# Mutations in a nanobody against a Bacillaceae DUF3892 domain-containing protein

The nanobody covered one face of a helix in its target, a DUF3892 domain-containing protein from Bacillaceae, together with parts of the nearby strands and loops. All structures were predicted, and every effect described here comes from a computed assessment of the interface, not from measurement.

Target sequence: MEQEELVAIHKNNSGEIISFQTSSGRIISYRKALLEASTGTISGVNINEGANGTNSLVSADGSGFEQYPDIY

Starting nanobody: ELQLVESGGGLVQAGGSLTVSCAASGDTSGIKVMGWSRQAPGKERELVAEIESDGSTFYADTVKGRFTISRDNAKNTLYLQMNSLKPEDTAMYYCAAVRRIYPGDVLHWGQGTQVTVSG

Co-folded model of the target and the binder:
Amino acid sequence: MEQEELVAIHKNNSGEIISFQTSSGRIISYRKALLEASTGTISGVNINEGANGTNSLVSADGSGFEQYPDIY
Amino acid sequence: ELQLVESGGGLVQAGGSLTVSCAASGDTSGIKVMGWSRQAPGKERELVAEIESDGSTFYADTVKGRFTISRDNAKNTLYLQMNSLKPEDTAMYYCAAVRRIYPGDVLHWGQGTQVTVSG
């Protein structure tokens, strides 16, 4: 069982995070990251439930993904 | 609301094959990623396989070459074909889906189906 971390981000033109790079080098969509966090493949993250029932990915240390390096 | 129901689990001898299925019903719009995870007693849940809506797949190293994930979009059913089964594959197998519901995403889980591989 291998665990990976999120190490870089890619944002669309509106500034929304749409993909991540993992510590193993994979580039994955936000929705894949959400699924993989829920199965323990990605460590160092939590899944929050918003008021409207949606799920979002957050870093467990609270530092925010926006501070991460850009993939491109 | 989206519901995921797994089926097809059972007892199989080592070296055997089994297919598990996950039927999606209810609000199936916006499903972008589906996948299988598994959890053996006393162990942490682990990813088995994923499939995106474009058909691209990802497999955990422990199952690569032995398991095949596929989806029948017309039936809203996810499959996991398991070949060359080992006792270490014994686990509860869970279906998962991520739906895009503008502007956010929702993660859904099934209740699981038991696969037992006797050696």

Residues are numbered sequentially along each chain, not by an antibody scheme. The target helix presented basic Arg31 and Lys32, followed by Leu35, Glu36, Ser38 and Thr39. The binder's CDR1 and CDR3 loops met Arg31, its CDR2 loop faced Lys32, and its framework covered the far end of the helix. CDR3 also ran beside target Thr54 and Asn55. Each design was made from, and compared with, the best one so far, called the parent.

1. Glu52Tyr with Val106Leu was predicted to destabilize the complex greatly. In the parent, binder Glu52 formed a salt bridge with target Lys32, and Val106 lay against target Thr54. Tyrosine gave up the charge needed for that bridge, but the variant could not be placed reliably, and neither mutation could be singled out.

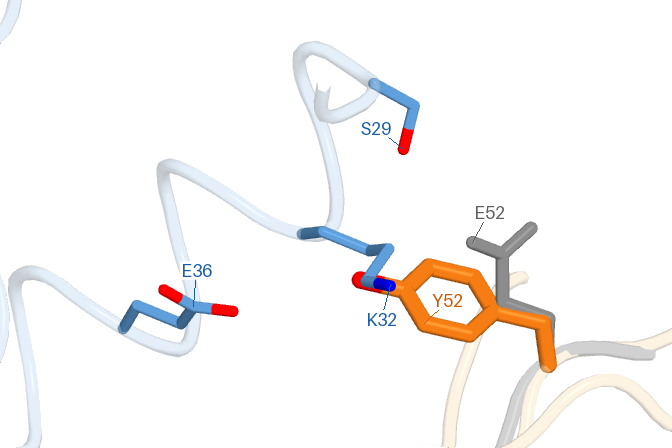
Glu52Tyr overlaid on the parent's pose, with the old side chain gray, the new one orange, and target Ser29, Lys32 and Glu36 blue. Each close-up shows one of several predicted models, with close polar atoms joined by dashes; the text goes by what most predictions agree on, which may be fewer bonds.

2. With Phe58Leu and Gly104Ile, the modelled interface deteriorated sharply. Binder Phe58 had rested on target Arg26, while Gly104 had only grazed target Thr54. No dependable binding mode emerged. A branched side chain in place of glycine may have strained CDR3, although the two effects were not separated.

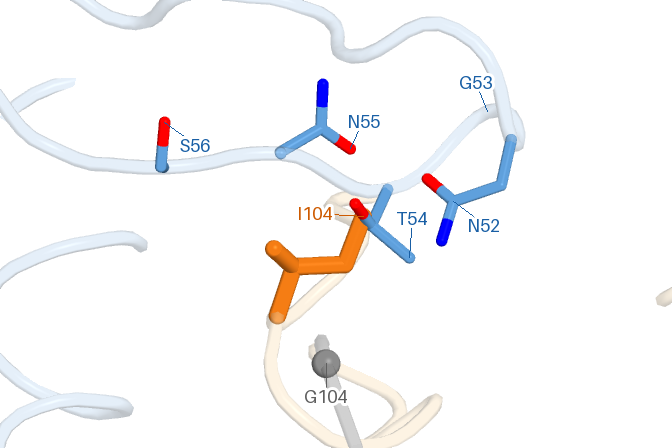
Gly104Ile overlaid on the parent's pose, beside target Asn52, Gly53, Thr54, Asn55 and Ser56.

3. Val106Tyr alone was predicted to be very harmful. The valine had contacted target Thr54, between binder residues 105 and 107, whose backbones hydrogen-bonded to target Asn55. The variant's position was uncertain, but a large ring may not fit where the chains run so close.

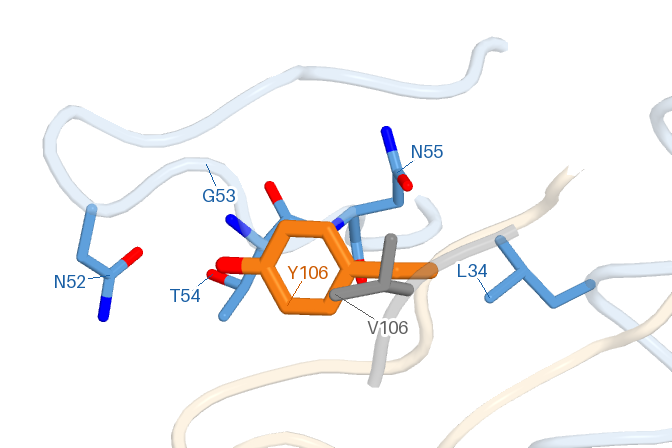
Val106Tyr overlaid on the parent's pose, near target Leu34, Thr54 and Asn55.

4. Phe58Asp improved the modelled interface. The ring's contact with target Arg26 gave way to a salt bridge with target Lys32, against which binder Glu50 now also packed. With Glu50 and Glu52, the aspartate formed an acidic cluster around that lysine, which may have outweighed its closeness to target Glu36. This design became the parent.

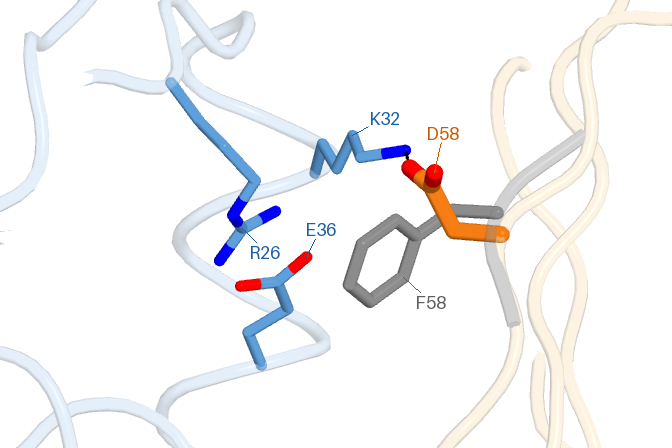
Phe58Asp with target Arg26, Lys32 and Glu36.

5. Gly35Asn was predicted to destabilize the complex severely. Binder Gly35 had made only glancing contact with target Leu35, and the variant had no well-defined position on the target. There was probably little room for a side chain beside that leucine.

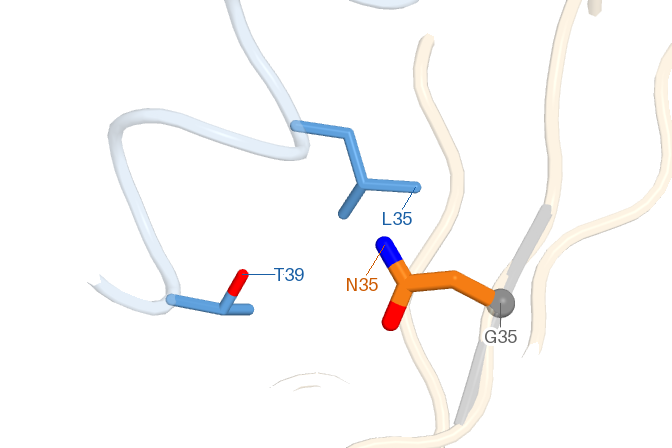
Gly35Asn overlaid on the parent's pose, with target Leu35 and Thr39.

6. Gly35Pro and Ile101Arg together made the modelled interface deteriorate greatly. The original residues had lain by target Leu35 and Thr54, respectively, and their replacements could not be located with confidence. Proline could have distorted the binder's strand, and arginine added positive charge to a loop facing target Arg31, so either may have contributed.

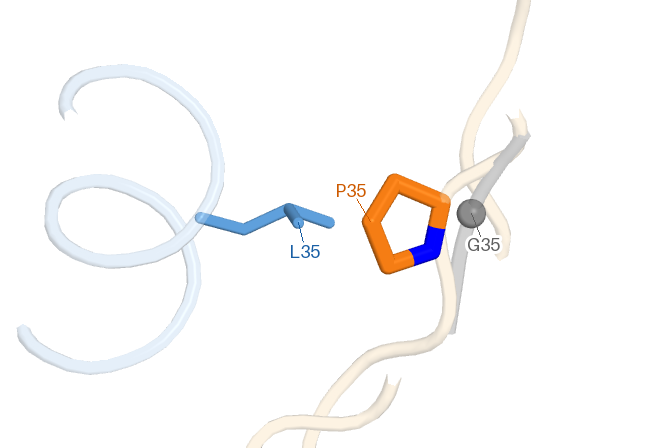
Gly35Pro overlaid on the parent's pose, with target Leu35.

7. Lys32Asp with Arg100Ala was predicted to stabilize the complex. Binder Lys32 and Arg100 had both placed positive charges against target Arg31. Asp32 kept the contact and added a salt bridge, while Ala100 still touched the arginine without repelling it. Better charge matching was the likely cause, though each mutation's share was unknown. Both were carried forward.

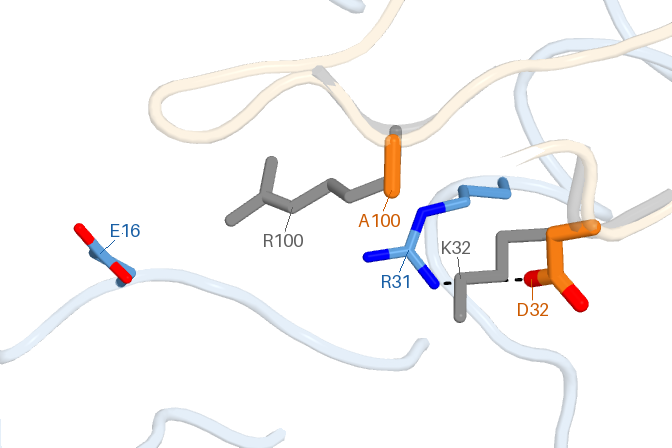
Binder Lys32Asp and Arg100Ala with target Glu16 and Arg31.

8. Asp58Lys with Ile101Thr left the modelled interface essentially unchanged, and the parent was retained. Binder position 58 lost its bridge to target Lys32 and instead lay against target Glu36 and like-charged Arg26. Thr101 only brushed target Thr54, where isoleucine had packed. This mixed patch of the target may accept either charge at position 58, unless the two mutations offset each other.

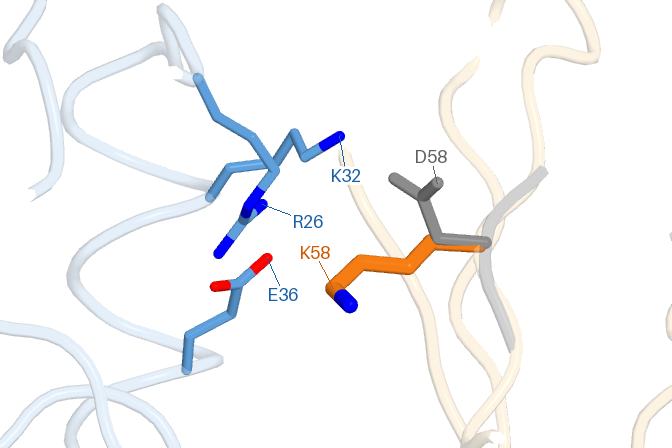
Asp58Lys with target Arg26, Lys32 and Glu36.

9. Gly104Asn was predicted to be harmful. The asparagine pressed on target Thr54, which glycine had scarcely reached, and binder Ile101 lost its own contact with that threonine. The added side chain may have shifted the loop.

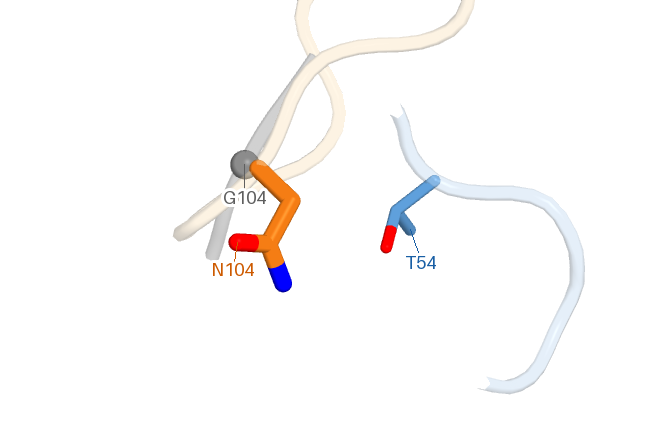
Gly104Asn with target Thr54.

10. Glu52Trp with Asp105Pro caused a large deterioration of the modelled interface. Binder Glu52 had paired with target Lys32, and Asp105 had combined a salt bridge to target Arg31 with a backbone hydrogen bond to target Asn55. Both charges were removed, and proline lacks a backbone hydrogen to donate, but no trustworthy structure showed which change mattered.

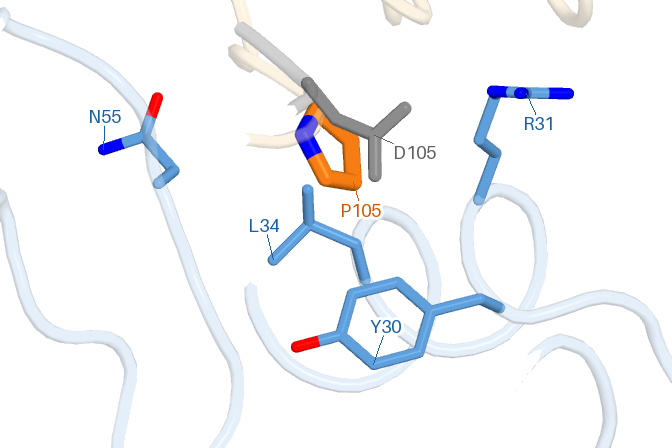
Asp105Pro overlaid on the parent's pose, with target Tyr30, Arg31, Leu34 and Asn55.

11. Glu50Ala was predicted to destabilize the complex. The glutamate had formed a salt bridge with target Lys32 and stretched across Leu35 and Glu36, whereas alanine touched only the lysine. Packing around target Leu35 also shifted, from binder Val33 and Trp109 to Leu47. Glutamate's charge and reach apparently outweighed any repulsion from target Glu36.

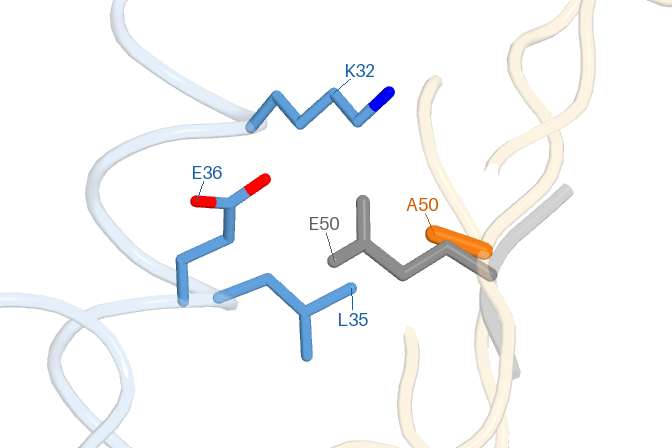
Glu50Ala with target Lys32, Leu35 and Glu36.

12. Asp58Leu with Asp105Glu was predicted to be highly harmful. The binder aspartates had formed salt bridges with target Lys32 and Arg31, respectively. Leucine brought a nonpolar group to a charged patch, while glutamate kept the charge on a longer chain. The variant could not be positioned reliably, leaving the size of the loss unexplained.

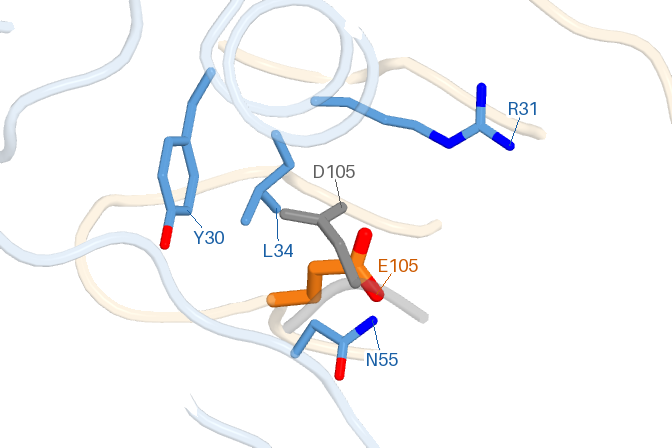
Asp105Glu with target Tyr30, Arg31, Leu34 and Asn55.

13. With Ile101Thr and Pro103Leu, the modelled interface improved. Binder position 101 gave up its packing on target Thr54 and made no lasting contact. Leu103 settled against target Asn52, whereas proline had only skimmed Asn52 and Thr54. The new packing or a less constrained loop may have helped, but neither mutation was tested alone. Both entered the parent.

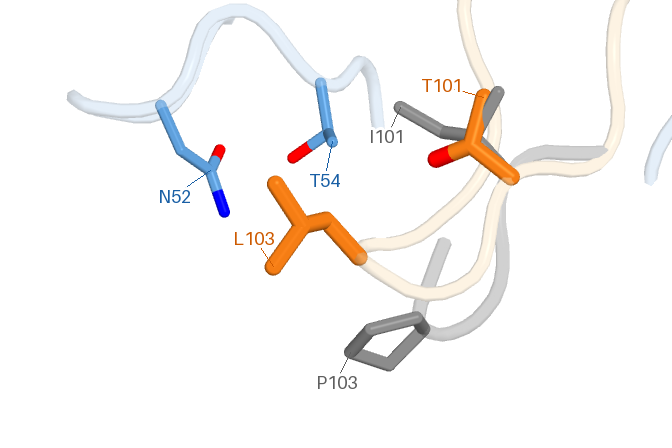
Ile101Thr and Pro103Leu with target Asn52 and Thr54.

14. Gly104Asn, made in this new parent, was predicted to destabilize the complex strongly. Asparagine again turned a marginal contact with target Thr54 into close packing. The contacts did not explain why the penalty exceeded that in design 9, although the loop may depend on glycine's backbone freedom.

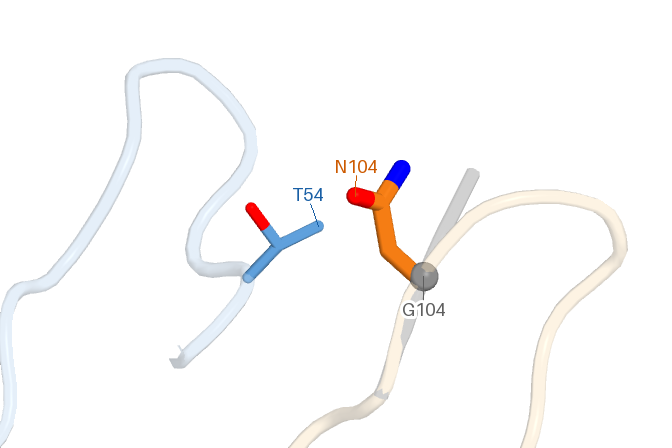
Gly104Asn beside target Thr54.

15. Asp105Ser was predicted to be harmless but brought no gain, and it was not kept. Serine lost the salt bridge to target Arg31, yet still lay against it and preserved the backbone hydrogen bond to target Asn55. The charge thus seemed dispensable here, perhaps because binder Asp32 also paired with the arginine.

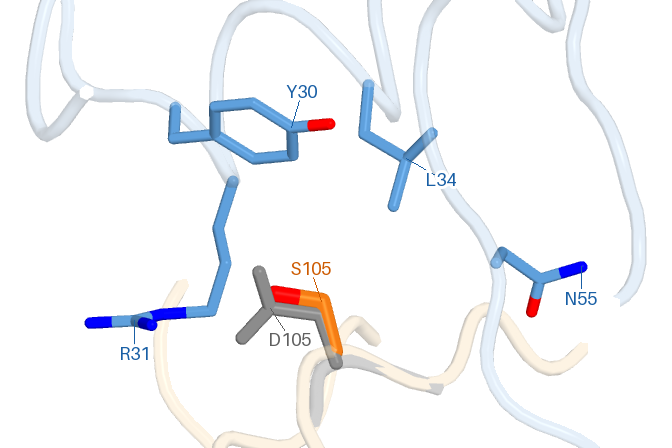
Asp105Ser with target Tyr30, Arg31, Leu34 and Asn55.

16. After Asp105Phe and Leu107Trp, the modelled interface deteriorated severely. Both original residues had hydrogen-bonded through their backbones to target Asn55, and Asp105 had also engaged target Arg31. Bulky rings may have disrupted this close approach, but no reliable arrangement was obtained to confirm it.

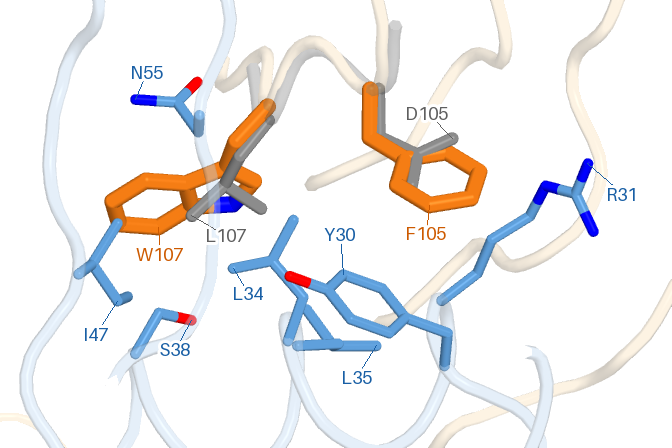
Asp105Phe and Leu107Trp with target Tyr30, Arg31, Leu34, Leu35, Ser38, Ile47 and Asn55.

17. Gly104Asn with Asp105Phe was predicted to do great harm. Asn104 again leaned on target Thr54. Phe105 lost the salt bridge but packed against target Tyr30, Arg31 and Leu34 and kept the backbone bond to Asn55, while binder Ala100 lost contact with target Arg31. Because Gly104Asn alone had been very damaging in this parent, the phenylalanine's effect remained unclear.

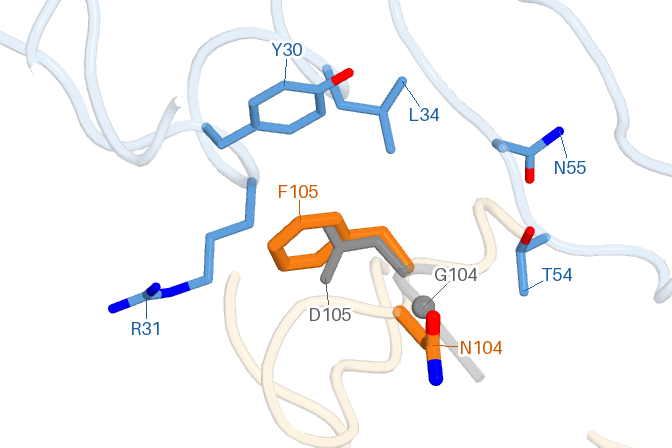
Gly104Asn and Asp105Phe with target Tyr30, Arg31, Leu34, Thr54 and Asn55.

18. Gly104Leu greatly destabilized the predicted complex. Leucine made fuller contact with target Thr54 than glycine had, but binder Asp105 no longer packed against target Arg31. Polar and nonpolar replacements had now both been unfavorable, suggesting a need for glycine's small size or flexibility.

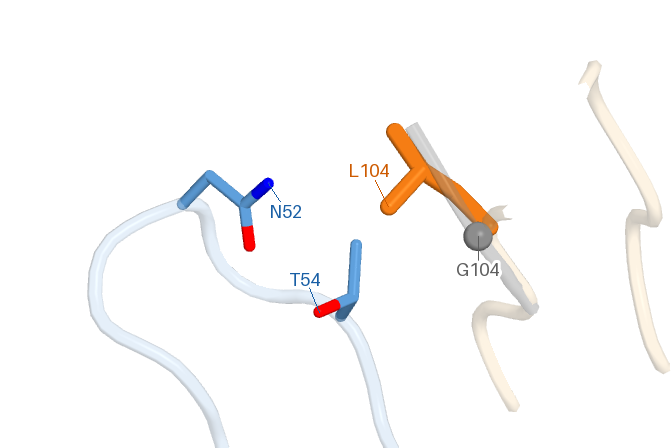
Gly104Leu with target Asn52 and Thr54.

19. Val33Ala with Ala100Gln made the modelled interface deteriorate. Valine had sat against target Arg31, whereas Ala33 only grazed Arg31, Lys32 and Leu35. Gln100 maintained contact with that arginine. Despite some new packing elsewhere, binder Glu50 lost its salt bridge to target Lys32. A looser fit on the helix was plausible, but could not be assigned to either mutation.

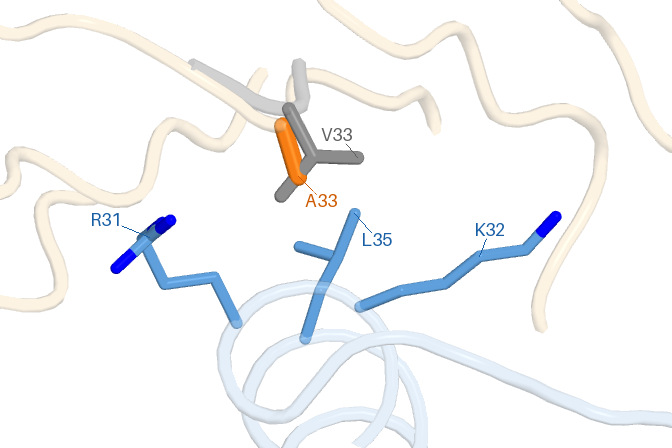
Val33Ala with target Arg31, Lys32 and Leu35.

Design 13 was the best overall, carrying Lys32Asp, Phe58Asp, Arg100Ala, Ile101Thr and Pro103Leu. Its interface was modelled with confidence and was predicted to be far better than that of the starting nanobody.

Final nanobody: ELQLVESGGGLVQAGGSLTVSCAASGDTSGIDVMGWSRQAPGKERELVAEIESDGSTDYADTVKGRFTISRDNAKNTLYLQMNSLKPEDTAMYYCAAVRATYLGDVLHWGQGTQVTVSG

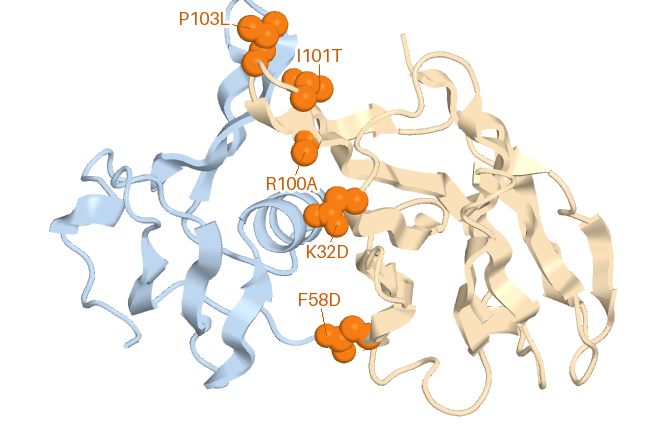
The whole final complex, with the target pale blue, the binder pale orange and the side chains that differ from the start as orange spheres.

Against this target, the predictions favored acidic side chains around the basic pair on the helix. Target Arg31 was best met by binder Asp32 and a small, neutral Ala100, with Val33 and Val98 packed alongside and either aspartate or serine at 105. Target Lys32 was engaged by binder Glu50, Glu52 and Asp58, the last also bridging to target Arg26 in the final model. Single mutations supported Glu50 and Asp58, although lysine at 58 was tolerated in one pairing. Binder Leu47 and Trp109 supplied nonpolar cover farther along the helix, but were never varied.

In CDR3, the favored arrangement kept backbone hydrogen bonds from positions 105 and 107 to target Asn55, a compact Val106 on target Thr54, and Leu103, introduced with Thr101, on target Asn52. The predictions argued against surrounding target Arg31 with positive charge, trimming binder Glu50, placing a large ring at binder position 106, or replacing binder Gly35 or Gly104, even though those glycines hardly touched the target.